The target is aminoacyl carrier protein 1 from Bradyrhizobium diazoefficiens. The site is a largely helical surface with adjoining loops, where greasy side chains lie beside acidic ones.

Target sequence: MQAFNTDVRNRIIKLVKGILEQNALAADVTPQAKLVDVGLTSMDMVNLMLGVEAEFDFTIPQSEITPENFQSVETLERMVMTQLQPATAA

Starting antibody Fv: VH: QVQLVQSGAEVKKPGSSVKVSCKASGYTLTSGAISWVRQAPGQGLEYLGIIYTRRGTTNYNEKFKGRVTITADKSTSTAYMELSSLRSEDTAVYYCARIEYDKDDFQSQDFVWGQGTMVTVSS VL: DVVMTQSPLSLPVTLGQPASISCRSSQSDPYLSLLALYYWFQQRPGQSPRRLIYKVSNRASGVPDRFSGSGSGTDFTLKISRVEAEDVGVYYCMQSLQGTWTFGQGTKLEIK

The two are predicted to dock like this:
């Protein structure tokens, strides 16, 4: 299992907290908490996805936009880390 | 200023292949996506596929799966679309395009289009 | 597979009169439906497509205010309040899912 990058994790947490603040919400955002449970709506999840693209400077492939990848900060961090790695040679 | 410059017009025989290039200037092709679209004479726009350039992930219109291959060369900031087993119905102008995000409104996407490449398939 | 369906496919309009074009998306995936972005494009004869409307109802830069977009869910409308001669061309609706594009058939607008 690849170790999580705390920089990526913290940047994702900041994005989530920013969306919650726009909604006049404050929540403790832990890496394992389900994002729907911290108060993000479906539209907030779209804004989170777009925020991740802007923050990390890549376009998320449609195939990576799944409930599993967007379940928590931890799962989203894993997807982002994979996308930031150089392509694996065959 | 971002521009997409495509390779020149081609005349091809049925059964052959064509490879159209799309060079980005004013922008490094490292992290976004390049989509490919065609338009046959007098017909509508038709999506072929996309490449997500960070890792080279592709997605193809099912109609063209098996005949279309989209690649990118980050070192030259150039994307390529190759269509094989050409038929006369593949005669069209082929376009590349990329999404350009507005930093102040992530959902306010614009598109940069290449100038188009005419591919004529005739015996 | 998503299909974008436009109506009408041919639209003759008297100069100065309003025009309306409708579009429906067959998108049914609950997750992807939230991520879909909807556009209207104009293609004048001999030119590349030009973005008119993004995010259902927002006019692109330089687009006259006689163009308006509306809609919700899977049903969308482009309206031109007063058609001018320069509006002749083909109009396309389009769904974008992370750069995966699905176009409508196009609506040819003509001055009668």
């Amino acid at each position: 299992m690849q170790a999580f990058n705390t920089d990526v994790r913290n940047r994702i947490i900041k994005l989530v907290k920013g969306i919650l603040e726009q909604n006049a919400l404050a929540a403790d955002v832990t890496p394992q908490a389900k994002l729907v449970d911290v108060g993000l709506t479906s539209m907030d999840m779209v804004n989170l996805m777009l925020g991740v693209e802007a923050e990390f400077d890549f376009t998320i492939p449609q195939s990576e936009i799944t409930p599993e990848n967007f379940q928590s900060v931890e799962t989203l961090e894993r997807m982002v880390m994979t996308q930031l790695q150089p392509a694996t040679a065959a | 200023q971002v521009q997409l410059v495509q390779s020149g017009a081609e005349v091809k025989k049925p059964g052959s292949s064509v490879k159209v290039s799309c060079k980005a200037s004013g922008y490094t092709l490292t992290s976004g996506a390049i989509s490919w679209v065609r338009q046959a004479p007098g017909q509508g726009l038709e999506y072929l596929g996309i490449i997500y350039t960070r890792r080279g992930t592709t997605n193809y219109n099912e109609k063209f799966k098996g005949r279309v291959t989209i690649t990118a060369d980050k070192s030259t900031s150039t994307a390529y679309m190759e269509l094989s087993s050409l038929r006369s119905e593949d005669t069209a102008v082929y376009y590349c395009a990329r999404i350009e995000y507005d930093k102040d409104d992530f959902q306010s996407q614009d598109f940069v289009w290449g100038q188009g490449t005419m591919v004529t398939v005739s015996s | 597979d998503v299909v974008m369906t436009q109506s009408p496919l041919s639209l003759p309009v008297t100069l100065g009169q309003p025009a309306s074009i409708s579009c429906r998306s067959s998108q049914s995936d609950p997750y992807l439906s939230l991520l879909a972005l909807y556009y209207w494009f104009q293609q004048r004869p001999g030119q590349s497509p030009r973005r008119l409307i993004y995010k259902v109802s927002n006019r692109a830069s330089g687009v006259p205010d006689r163009f308006s977009g509306s809609g919700s869910g899977t049903d969308f409308t482009l309206k031109i309040s007063r058609v001018e001669a320069e509006d002749v061309g083909v109009y396309y609706c389009m769904q974008s899912l992370q750069g995966t594009w699905t176009f409508g058939q196009g609506t040819k607008l003509e001055i009668k």

Every structure and change in binding here comes from a computer model judging predicted interfaces, with nothing measured. Antibody residues carry HC (heavy chain) or LC (light chain) and are numbered sequentially along each chain; unprefixed residues belong to the target.

Initially, CDR-H1 and CDR-H2 meet the stretch from D57 to Q62, CDR-H3 reaches L50, G51 and E53, and the light chain covers V46, M49 and I65. Each trial modifies the parent sequence, meaning the best design so far.

What happens with HC G32→N + HC D102→P + LC Y31→L? Predicted affinity hardly moves, so the parent sequence stays. In CDR-L1, leucine trades tyrosine's contacts with I65, T66 and P67 for M45 and M49, perhaps an even exchange. Neither heavy-chain position engages the target much, before or after.

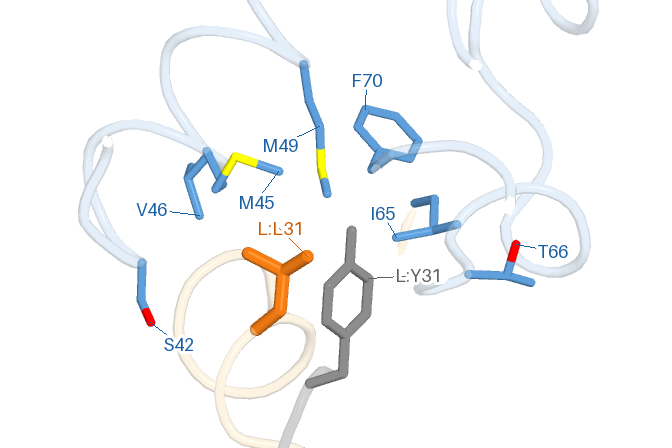
LC Y31→L near M45, M49 and I65, with the old side chain gray, the new one orange and target residues blue. Each close-up shows one of several predicted models, with close polar atoms joined by dashes; the text goes by what most predictions agree on, which may be fewer bonds.

How about HC Y52→A + HC R55→N + HC F106→V? This set is predicted to destabilize the complex and is dropped. It removes rings lying against T59–P61 and L50–G51, along with arginine's hydrogen bonds to the backbone of T82, Q85 and P86. Those losses plausibly matter, but the new pose is too uncertain to interpret.

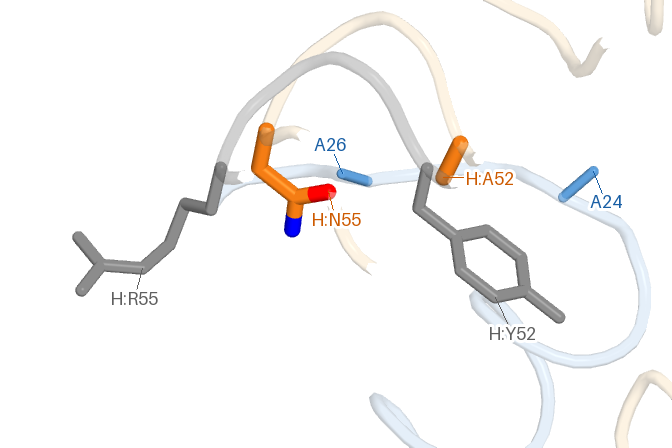
HC R55→N + HC Y52→A with A24 and A26, the old binder overlaid on the new pose.

What would you expect from HC D104→Y + HC Q107→L + LC Y31→F? Predicted affinity increases greatly, and this becomes the parent sequence. In CDR-H3, where aspartate had no steady partner, HC Y104 lies against L15, G18 and I19, and its backbone hydrogen-bonds to Q22 and N47. HC L107 replaces a glancing glutamine and settles against M43, V46 and N47. LC F31 keeps only I65, and HC S31 lets go of D57 as the pose shifts. Burying greasy helical surface probably drives the gain, although no substitution is tested alone.

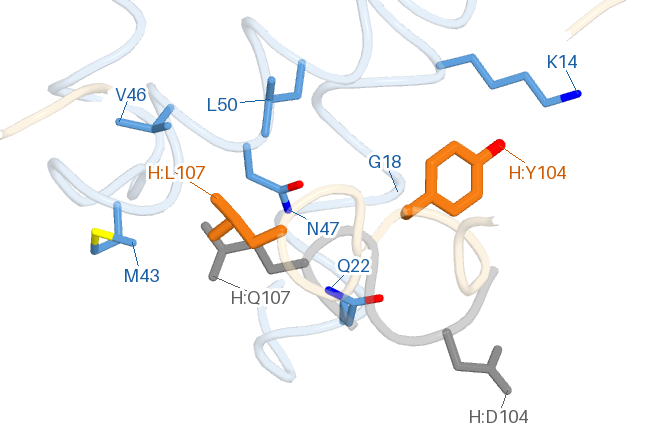
HC D104→Y + HC Q107→L near G18, Q22, M43 and N47, the old binder overlaid on the new pose.

Where does HC Y104→F + LC F31→L + LC Q98→R lead? Modelled stability is about the same, and nothing is kept. Phenylalanine still covers L15 and G18, suggesting the hydroxyl is dispensable, and leucine still meets I65. In CDR-L3, arginine adds a hydrogen bond to the I60 backbone without evident net benefit.

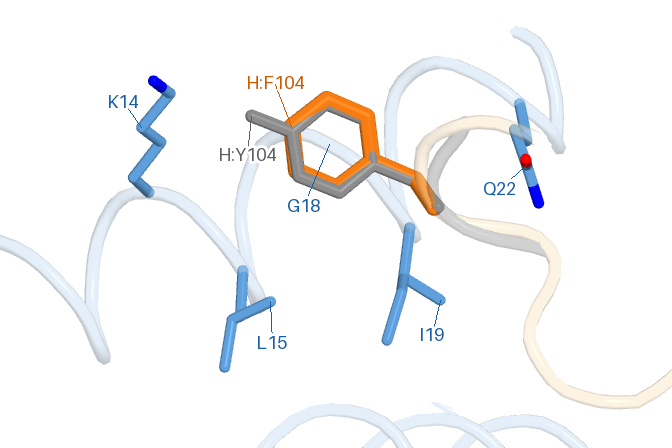
HC Y104→F beside K14, L15, G18 and Q22.

And HC G32→H + HC Y52→N + HC T57→M + HC F106→T? Predicted affinity decreases sharply, so the parent sequence stands. There, HC F106 covers L15, N47, L50, G51 and A54, HC Y52 lies along D57–T59, and HC T57 bonds to the D57 backbone. Small polar side chains probably cannot replace those rings, though no reliable pose emerges to show it.

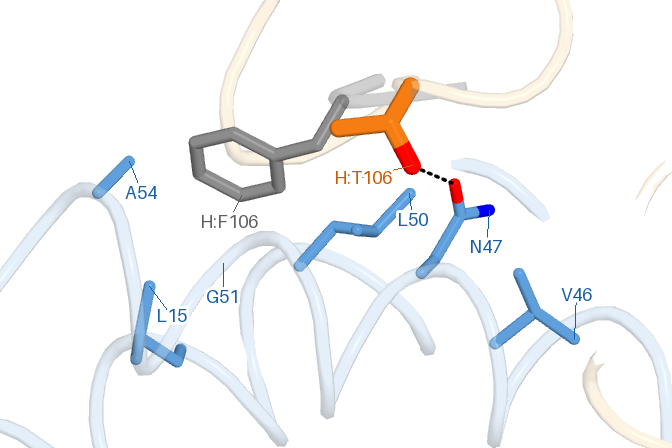
HC F106→T among L15, N47, L50, G51 and A54.

What does HC R54→N + LC L35→Y + LC Q98→L do? It leaves predicted affinity level and is set aside. Asparagine turns a salt bridge with D57 into a hydrogen bond, while removing a positive charge near R11. The light-chain tyrosine adds V46, and leucine rests more fully against Q62 and I65. Gains and losses may cancel.

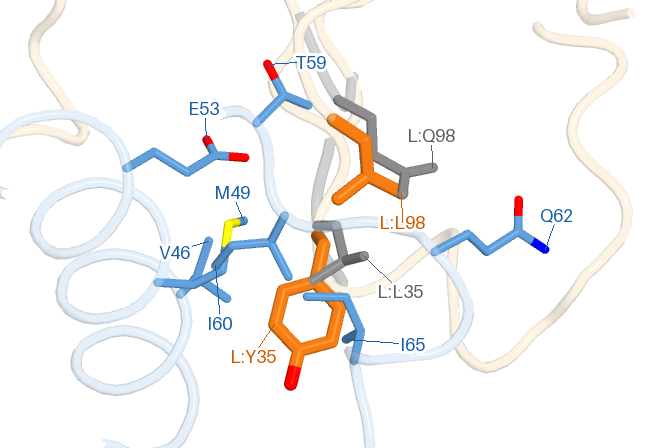
LC Q98→L + LC L35→Y near V46, M49, Q62 and I65.

How does HC T53→L + HC T57→S + LC D29→S + LC S33→N fare? It is predicted to stabilize the complex slightly and is carried forward. HC S57 preserves threonine's hydrogen bond to the D57 backbone, HC L53 grazes D57, and LC N33 picks up S42, while LC S29 has no steady contact. HC R54 and HC R55 gain backbone bonds to D57, so a better-seated CDR-H2 may outweigh LC L35 leaving M49 and I65.

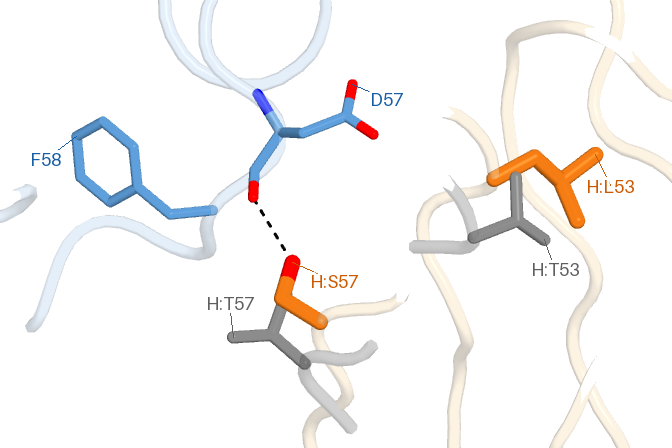
HC T57→S + HC T53→L beside D57 and F58.

What follows from HC Y104→I + HC F106→Y + LC F31→I? The complex is predicted to be strongly destabilized, and the set is discarded. HC I104 retains Q22 but loses K14, L15 and G18, whereas the other two positions keep their partners. A branched side chain may fit poorly over the flat spot glycine leaves on a helix. Burying the hydroxyl of HC Y106 could also be costly.

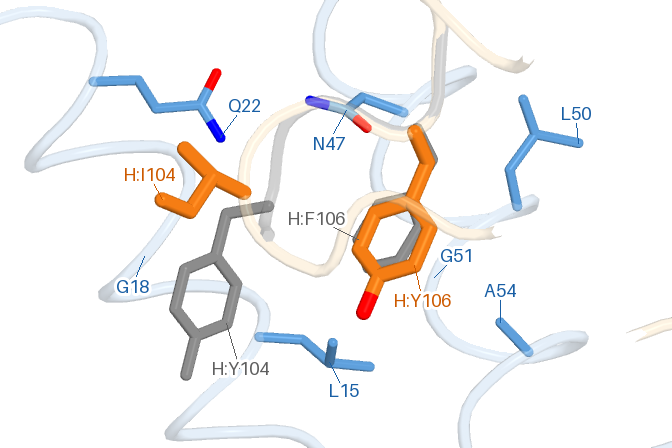
HC F106→Y + HC Y104→I near L15, G18, Q22 and L50.

What about HC S57→T + HC Y104→F + LC F31→L? Predicted affinity decreases, leaving the parent sequence in place. Threonine keeps the D57 bond, but HC F104 loses K14, and LC L31 misses F70, which phenylalanine reaches in the parent sequence. Thinner packing may contribute, although both ring replacements were tolerated earlier in different company.

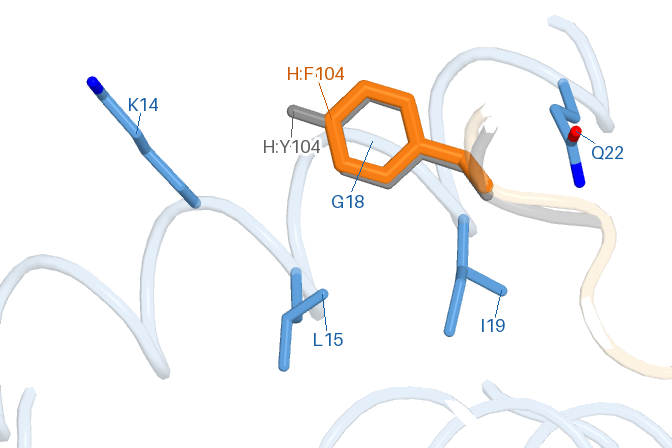
HC Y104→F alongside L15, G18 and Q22.

Which way does HC Y52→T + HC R55→N + HC S57→R go? These CDR-H2 substitutions are predicted to destabilize the complex and are not retained. Threonine loses F58 and the hydrogen bond to T59, asparagine gives up L84, and arginine lacks serine's bond to D57. Together they appear to loosen the hold on this target loop.

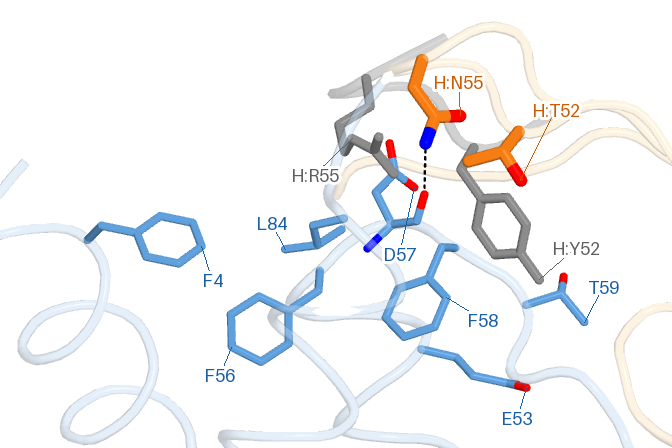
HC R55→N + HC Y52→T around D57, F58, T59 and L84.

What would HC Y104→F + LC F31→L + LC N33→S + LC Q98→R bring? A decrease in predicted affinity, so none is adopted. HC F104 stays on its helix, and LC R98 gains a salt bridge with E53. However, LC L31 merely brushes I65, where the ring also covered T66, P67 and F70, and LC S33 loses S42. The new charge pair apparently cannot compensate.

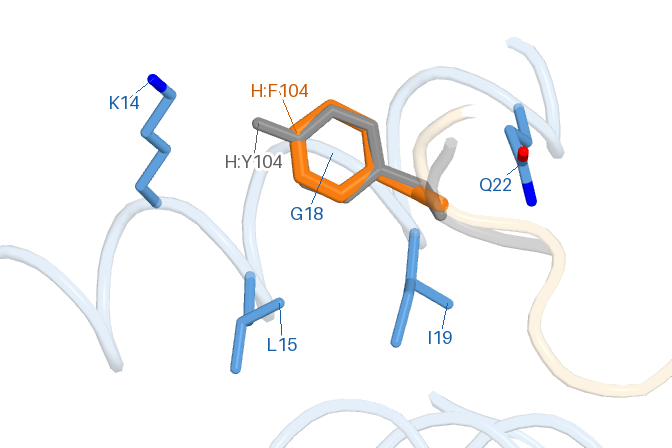
HC Y104→F with K14, L15, G18 and I19.

And if we try HC Y104→F + HC D105→N + LC F31→L + LC L37→I? Computed affinity holds steady, as does the parent sequence. HC N105 keeps the bond to Q22, which uses the binder's backbone and so should need no charge. The pose shifts, LC L31 retains only I65, and LC I37 loses V46. New contacts, including HC F104 with I19 and an HC R54 salt bridge with E55, may offset this.

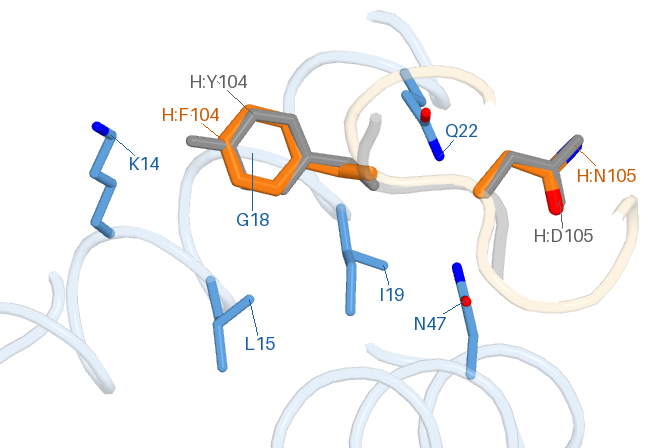
HC Y104→F + HC D105→N near G18, Q22 and N47.

What comes of HC Q109→A + LC P30→S + LC Y38→L? Predicted affinity increases slightly, giving a new parent sequence. Only the old glutamine even grazed the target, at L50, and no replacement makes steady contact. Elsewhere, LC L34 gains V46 and M49 and LC K55 gains M43, while HC L107 loses L50. The effect may be indirect; the contacts do not clearly explain it.

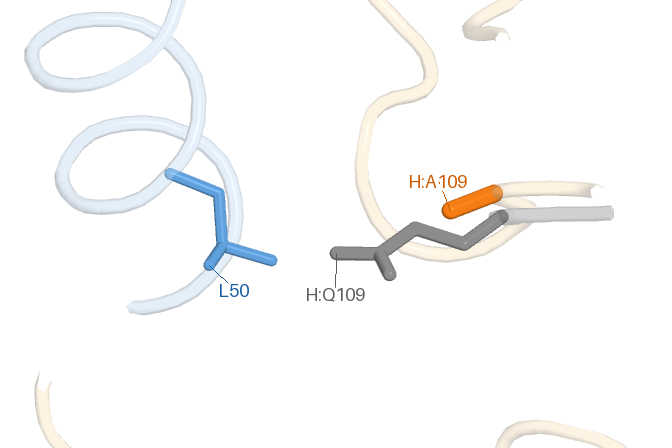
HC Q109→A near L50.

How would you judge HC K103→Q + LC K55→A + LC Q98→V? Predicted stability is essentially unchanged, and the set is left behind. Valine adds P61 and I65 to the existing Q62 contact, but removing the lysines weakens the contact with M43 and ends a faint one with Q22, possibly balancing the gain.

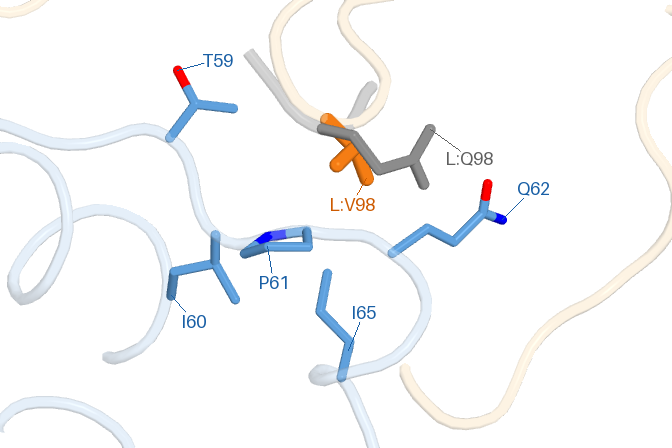
LC Q98→V beside P61, Q62 and I65.

What is the effect of HC Y52→F + HC Y104→F + LC N33→S? No appreciable change in affinity is predicted, and the parent sequence remains. HC F52 loses T59 but keeps D57 and F58, HC F104 keeps all of tyrosine's partners, and serine skims V46 as asparagine did. The rings seem to matter more than their hydroxyls.

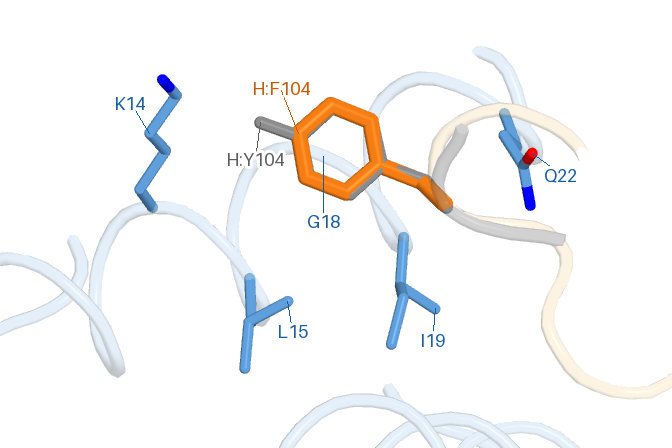
HC Y104→F next to K14, L15, G18 and Q22.

The best design therefore carries HC T53→L + HC T57→S + HC D104→Y + HC Q107→L + HC Q109→A + LC D29→S + LC P30→S + LC Y31→F + LC S33→N + LC Y38→L. Its predicted affinity is far above the starting design's, and its interface is modelled with confidence.

Its sequence: VH: QVQLVQSGAEVKKPGSSVKVSCKASGYTLTSGAISWVRQAPGQGLEYLGIIYLRRGSTNYNEKFKGRVTITADKSTSTAYMELSSLRSEDTAVYYCARIEYDKYDFLSADFVWGQGTMVTVSS VL: DVVMTQSPLSLPVTLGQPASISCRSSQSSSFLNLLALLYWFQQRPGQSPRRLIYKVSNRASGVPDRFSGSGSGTDFTLKISRVEAEDVGVYYCMQSLQGTWTFGQGTKLEIK

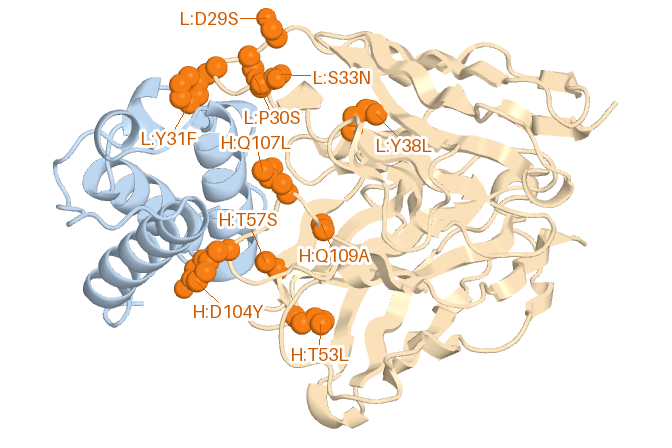
The final complex, with the target pale blue, the binder pale orange and side chains that differ from the start as orange spheres.

So what does this target want? The predictions favor a hydrophobic CDR-H3 against the helices: tyrosine or phenylalanine at HC 104 over L15 and G18, phenylalanine at HC 106 over L50, G51 and A54, and leucine at HC 107 against M43 and V46, with the loop's backbone bonding to Q22 and N47. Around D57, they favor an aromatic ring at HC 52, arginine at HC 55 and a small hydroxyl-bearing residue at HC 57. Greasy CDR-L1 side chains suit V46, M49 and I65, with phenylalanine at LC 31 a safer choice than leucine.

Since substitutions always came in groups, these preferences are inferences. The predictions argue against shrinking the heavy-chain rings or stripping CDR-H2 of its contacts around D57, and they show no clear reward for extra contacts at LC 98.